The starting design is a 125-residue nanobody set against a PIN domain nuclease from a toxin-antitoxin system. Every structure and binding outcome here is computed, and none is measured.

Target: MPFLLDTHTFIWFINGDPNLPKGVIKEIQSLKNQCFISIASIWEIAIKSKLGKLSFSGGFDKLEEFLTENQIEILPITFNHIQTLNELDFQHRDPFDRILIAQGISEKITILTMDQNFKLYNVTVLW

Starting nanobody: EVQLLESGGGLVQPGGSLRLSCAASGRSISDFSVGWFRQAPGKGREFVATITWFIDKTYYGDSVKGRFTISRDNSKNTAYLQMNSLRAEDTAVYYCAARKNYGGNVLDPDDFDYWGQGTQVTVSS

The predicted pose of the binder on its target:
Amino acid sequence: MPFLLDTHTFIWFINGDPNLPKGVIKEIQSLKNQCFISIASIWEIAIKSKLGKLSFSGGFDKLEEFLTENQIEILPITFNHIQTLNELDFQHRDPFDRILIAQGISEKITILTMDQNFKLYNVTVLW
Amino acid sequence: EVQLLESGGGLVQPGGSLRLSCAASGRSISDFSVGWFRQAPGKGREFVATITWFIDKTYYGDSVKGRFTISRDNSKNTAYLQMNSLRAEDTAVYYCAARKNYGGNVLDPDDFDYWGQGTQVTVSS
Repeated sequence: MPFLLDTHTFIWFINGDPNLPKGVIKEIQSLKNQCFISIASIWEIAIKSKLGKLSFSGGFDKLEEFLTENQIEILPITFNHIQTLNELDFQHRDPFDRILIAQGISEKITILTMDQNFKLYNVTVLW
Repeated sequence: EVQLLESGGGLVQPGGSLRLSCAASGRSISDFSVGWFRQAPGKGREFVATITWFIDKTYYGDSVKGRFTISRDNSKNTAYLQMNSLRAEDTAVYYCAARKNYGGNVLDPDDFDYWGQGTQVTVSS
């Protein structure tokens, strides 16, 4: 089953954060599932790092090794995703959330997120 | 593929301080989340502190929070545990541990892959 991780879920997973539910960890690690991280989430992490809002010991360059080791694929943004985004009702304003929602709708991918705002849209979420 | 060597343990009076070191070899300590665990006689391993590898975040056991500080110095390939306001109940063998295994829990010793030999800390008057 394909899953799209939101940025927060991804950061919790990569760090082994105890707040990430064991059920979500099981879904990410299951060989029956294909997990994706949006290029938009990678972009958000890079922005927060440059603004000093996130501090990295391992450096950004180790992120690709992590993705490979955990069989997490980068989901690029396509023109169809932007078309879907352009049609979204304006229910909230976080641009990174909105592109993730558009990708989830367009690709029919379930999003792993604790954020209740995602439920305002026609996208499947799991937590 | 990483070897860990603890040092800095010893005998100290209550209220005293010690600094434990965990020197890594074979791999860079920056590749790992590093944790400290302790084991008193007849007890299981207790979580003390962890510092994570990707986004630097620190976690502390409830019994040591505010008294102990975990850190690392990548240039010396070494992690540290600064222990202040030591108490008799802090008496234990202290183990340094490292993990690359993602998706687990950095508070759980079962999720750590590499372990040092341990260093004894004794708090006694």

Numbering runs sequentially along each chain rather than following an antibody scheme. The binder's CDR2 lays Trp53, Phe54 and Ile55 on a hydrophobic patch that includes target Ile11, Ile14, Phe56 and Phe66. Binder Lys57 and Tyr59 bond to target Asp17, CDR3 runs past target Gly16 and Pro18, and CDR1 Asp31 pairs with target Lys62. Each variant is made from the best design so far, the working design, and its edits are kept only if predicted binding improves.

With F54W, binding is expected to stay about level with the start. The larger CDR2 ring keeps phenylalanine's contacts and also reaches target Ile45, while binder Asp56 loses a backbone hydrogen bond to target Ser55. These changes may offset each other, and Phe54 stays.

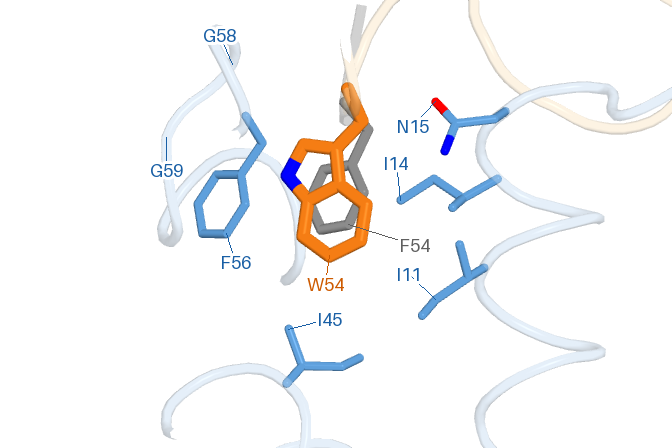
F54W near target Ile14, Ile45 and Phe56, with the old side chain gray, the new one orange and target residues blue. Throughout, dashed lines are the polar contacts of just the one model drawn; the discussion ignores those that don't recur across predictions.

With N101G/F112Y, predicted binding improves. Neither CDR3 position had a lasting contact, and now Gly101 merely grazes target Ile14. However, binder Tyr102 and Gly103 engage target Phe13, and binder Phe54 gains a backbone bond to target Gly58, although binder Lys100 loses its salt bridges. Glycine may let the loop settle differently, but neither edit is tested alone. Both enter the working design.

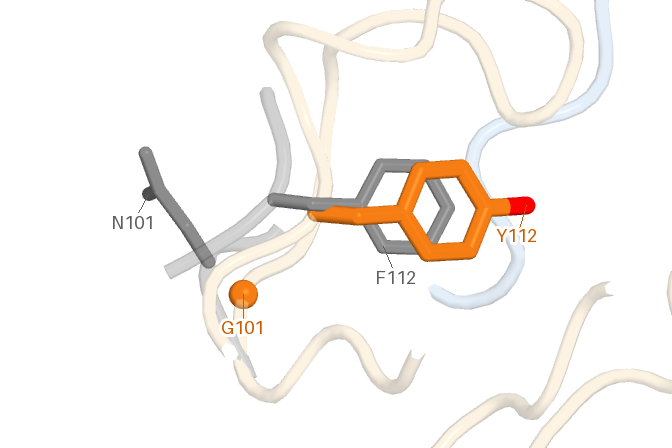
N101G/F112Y, with no target residue near enough to draw.

With D31E/D56S/Y59E/L107D introduced, predicted affinity falls sharply. The original residues touched target Lys62, Ser55, Ser57, Asp17 and Pro18, and the variant cannot be placed reliably. New carboxylates near target Asp17 and Pro18 plausibly exchange packing for repulsion.

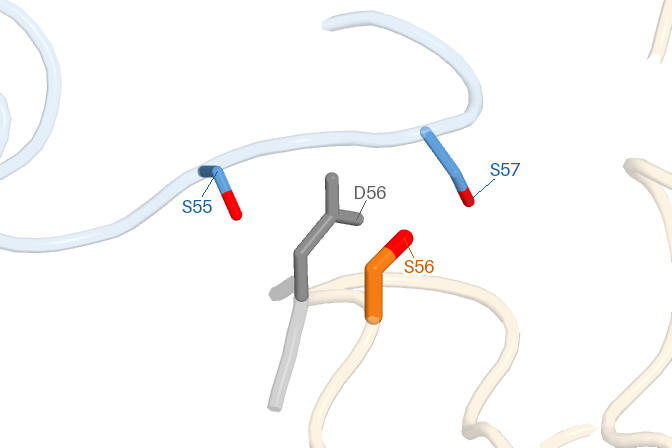
D56S beside target Ser55 and Ser57.

Once S30H/F54Y/R99E/Y102F is considered, binding is expected to decrease greatly. Binder Phe54 had rested against target Ile14, Phe56 and Leu63, and binder Tyr102 against target Phe13, Phe66 and Asn70. A hydroxyl in the hydrophobic patch could be costly, but four edits and no dependable pose leave the cause open.

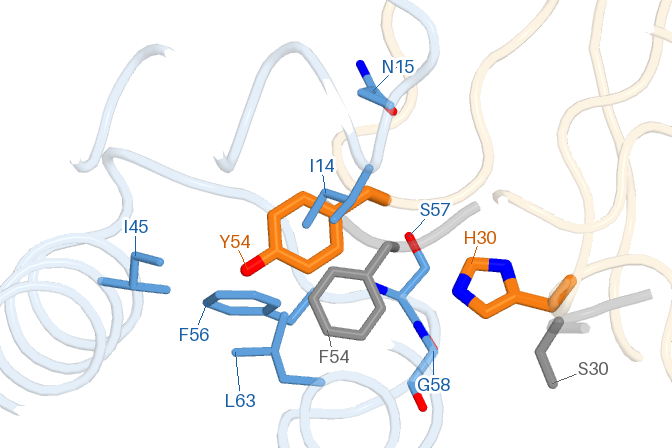
F54Y and S30H with target Ile14, Phe56, Ser57 and Leu63.

With Y59N, predicted binding weakens. This CDR2 tyrosine hydrogen-bonds to target Asp17 and lies against Pro18, whereas asparagine holds no lasting contact. The shorter side chain probably cannot span the gap.

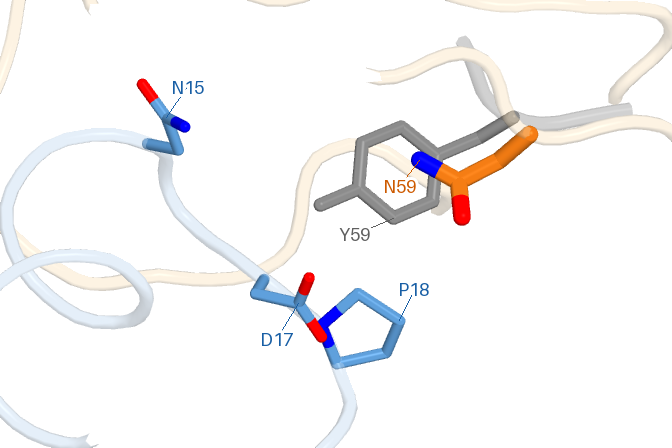
Y59N near target Asn15, Asp17 and Pro18.

With Y59Q/G104Y introduced, modelled affinity drops steeply, and no reliable pose emerges. The tyrosine at 59 is again removed, while a bulky ring replaces a CDR3 glycine lying close to target Gly16, Asp17 and Ile25. Crowding may compound the loss.

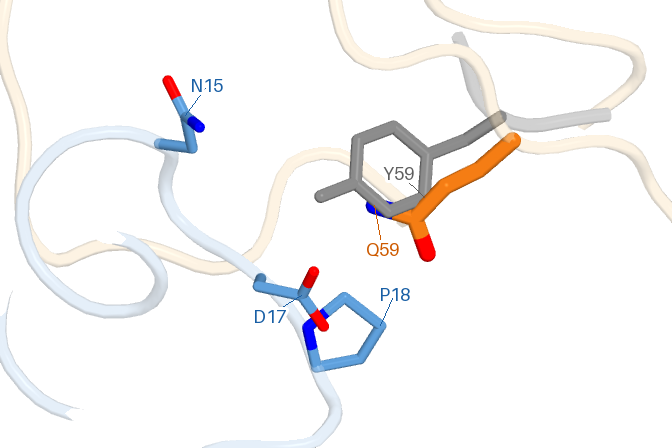
Y59Q near target Asn15, Asp17 and Pro18.

For S30T/Y59F/R99K/V106I, binding is expected to decrease. Binder Phe59 keeps the ring's packing but cannot hydrogen-bond to target Asp17, and binder Phe54 loses backbone bonds to target Ser57 and Gly58. New packing, of Thr30 against target Ser57 and Ile106 against target Pro18, apparently does not compensate.

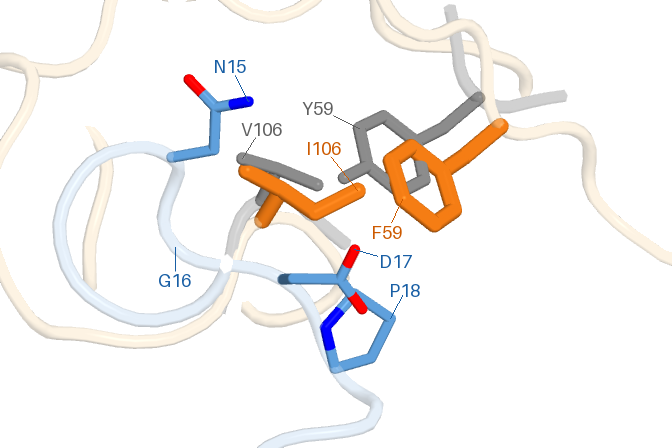
V106I and Y59F around target Gly16, Asp17 and Pro18.

With I55L/K57S/Y102K/N105S, computed binding improves. In CDR2, Leu55 shifts its packing from target Ile11 to Asn15, and position 57 trades a salt bridge with target Asp17 for a hydrogen bond to that same asparagine. The edited CDR3 residues loosen their contacts, while binder Lys100 regains salt bridges to target Glu65 and Glu69. Closer engagement of Asn15 may explain the gain, though no edit is isolated. All four are carried forward.

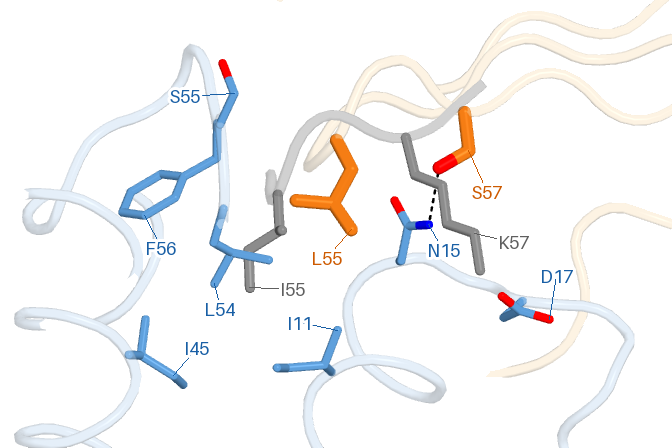
I55L and K57S with target Ile11, Asn15, Asp17 and Leu54.

With S33N introduced, predicted affinity rises. The CDR1 serine had no lasting contact, and asparagine only brushes target Asn15, so the benefit is probably indirect. Binder Tyr59 gains a hydrogen bond to target Asn15, and binder Gly104 a backbone bond to target Phe13, although binder Trp53 gives up some contacts. Asn33 joins the working design.

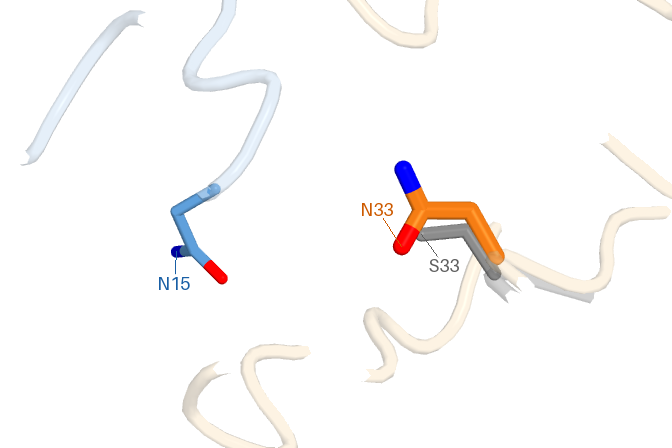
S33N beside target Asn15.

Once W53G/F54I is considered, binding is expected to decrease. Glycine removes the indole that covered target Ile14 and Lys62. Ile54 still occupies the hydrophobic patch, but binder Leu55 loses its backbone bond to target Asn15, and binder Gly103 its bonds to target Gln29 and Asn70. The aromatic pair may help position both loops.

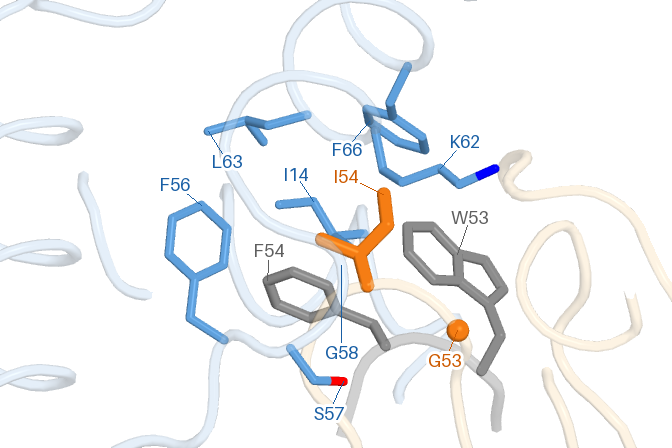
F54I and W53G against target Ile14, Phe56, Lys62 and Phe66.

With S57N/G103S, predicted binding weakens greatly. Binder Asn57 touches target Asn15 without serine's hydrogen bond, and binder Leu55 loses its bond there too. In CDR3, Ser103 contacts target Phe13 and Gln29 but lacks glycine's backbone bond to Asn70. Even small enlargements may disturb these sites.

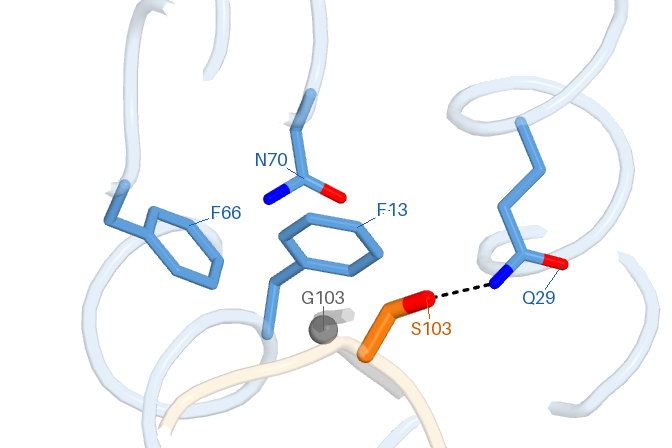
G103S among target Phe13, Gln29, Phe66 and Asn70.

With W53H/G101E/G103H/S105H introduced, computed affinity falls sharply. His53 lacks tryptophan's packing, and the two glycines' backbone bonds to target Asn70 vanish, as does the salt bridge from binder Asp31. His105 finds new contacts with target Pro18, Leu20 and Lys22, seemingly too little in return.

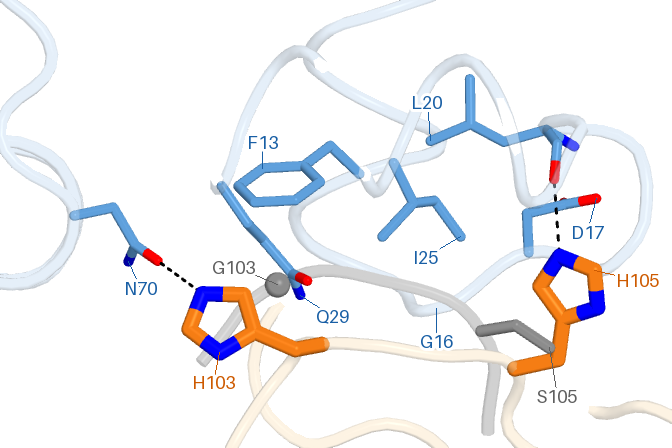
S105H and G103H with target Phe13, Leu20, Gln29 and Asn70.

For T52D, binding is expected to decrease greatly. This CDR2 threonine both rests against and hydrogen-bonds to target Asn15, and aspartate leaves no trustworthy pose. A likely reason is the cost of burying a charge where a small neutral side chain fits.

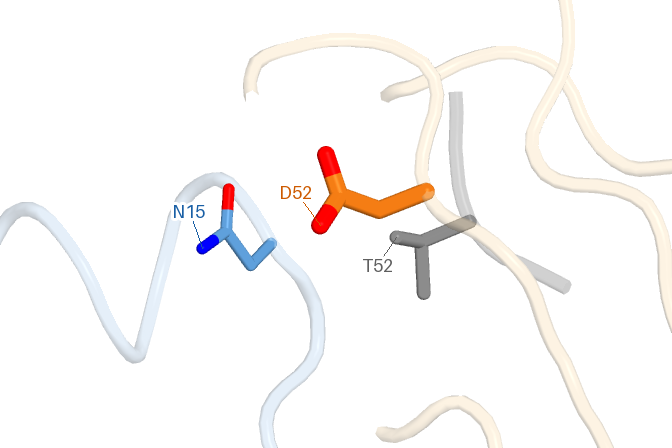
T52D beside target Asn15.

With D31L/S57W, modelled binding weakens severely. Leu31 still touches target Lys62 but cannot form a salt bridge. Trp57 leans on target Ile11 instead of bonding to Asn15, and binder Tyr59 also loses its bond to that asparagine. Nonpolar contact seems a poor substitute for these polar pairings.

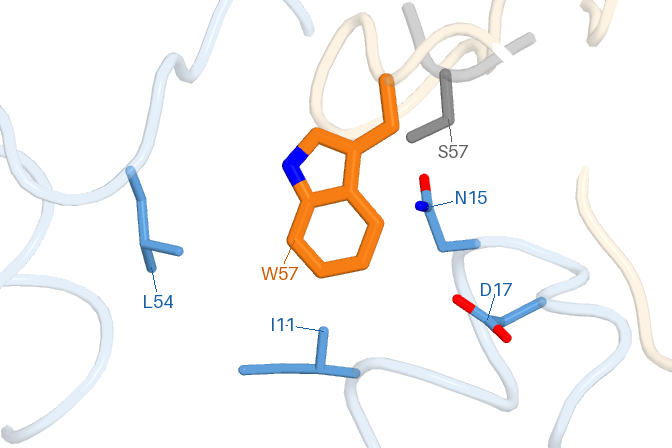
S57W with target Ile11, Asn15, Asp17 and Leu54.

With F54L introduced, predicted affinity falls steeply. Leucine adds contacts with target Lys62, Leu63 and Phe66 but leaves Asn15. Backbone bonds from binder Leu55 to target Asn15 and from binder Gly104 to target Phe13 also disappear. Touching more residues is not enough, and a flat ring may seat the loops better.

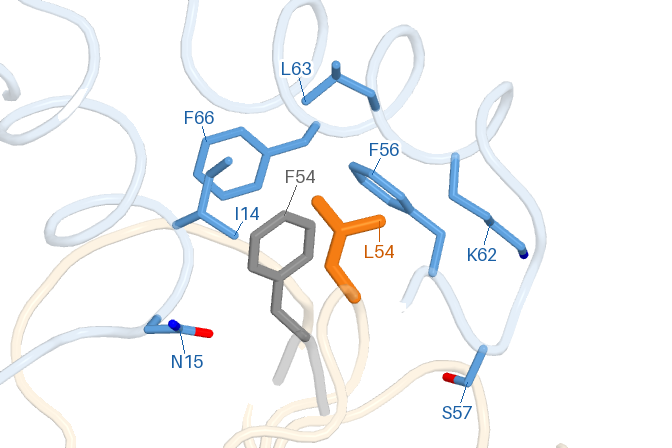
F54L among target Ile14, Asn15, Phe56, Leu63 and Phe66.

Once S57I/G103N is considered, binding is expected to decrease greatly. Isoleucine has no hydroxyl to offer target Asn15, and Asn103 only skims target Phe13 and Gly16, without glycine's bonds to Gln29 and Asn70. The same two positions have again changed together, so their effects cannot be separated.

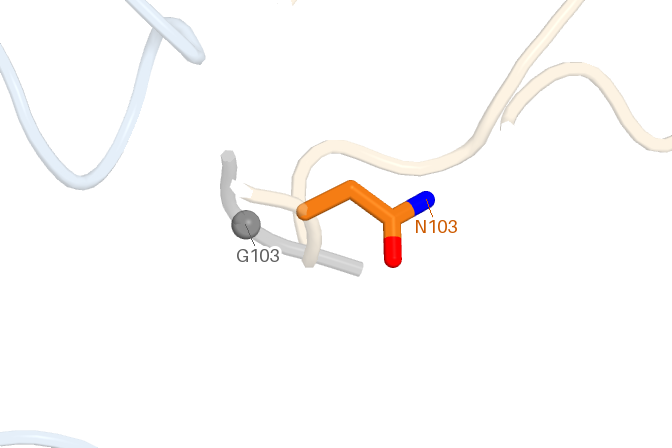
G103N, with the old binder laid onto the new pose and no target residue near enough to draw.

The best design overall carries S33N/I55L/K57S/N101G/Y102K/N105S/F112Y. It is predicted to bind far better than the start, with a confidently modelled interface.

Final nanobody: EVQLLESGGGLVQPGGSLRLSCAASGRSISDFNVGWFRQAPGKGREFVATITWFLDSTYYGDSVKGRFTISRDNSKNTAYLQMNSLRAEDTAVYYCAARKGKGGSVLDPDDYDYWGQGTQVTVSS

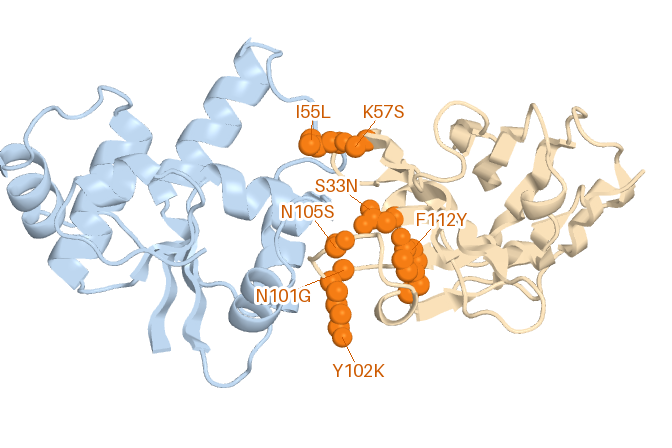
The final complex, with the target pale blue, the binder pale orange and side chains that differ from the start as orange spheres.

Against this target, the predictions favor a CDR2 that covers the hydrophobic patch at target Ile14 and Phe56 while surrounding target Asn15 with hydrogen bonds. Binder Trp53, Phe54 and Leu55 supply the packing, and position 54 does best with phenylalanine or, in the starting design, equally with tryptophan. Small hydroxyl side chains at binder 52 and 57 bond to Asn15, while binder Tyr59 offers both a ring for target Pro18 and a hydroxyl for target Asn15 and Asp17.

The favored CDR3 works largely through its backbone, with Gly101, Gly103, Gly104 and Val106 reaching target Asn70, Gln29, Phe13 and Gly16. An acid at binder 31 complements target Lys62. Single edits argue against aspartate at binder 52, leucine at 54 and asparagine at 59. Combined edits suggest, less directly, avoiding larger residues at 57, side chains in place of the CDR3 glycines, and new negative charge near target Asp17.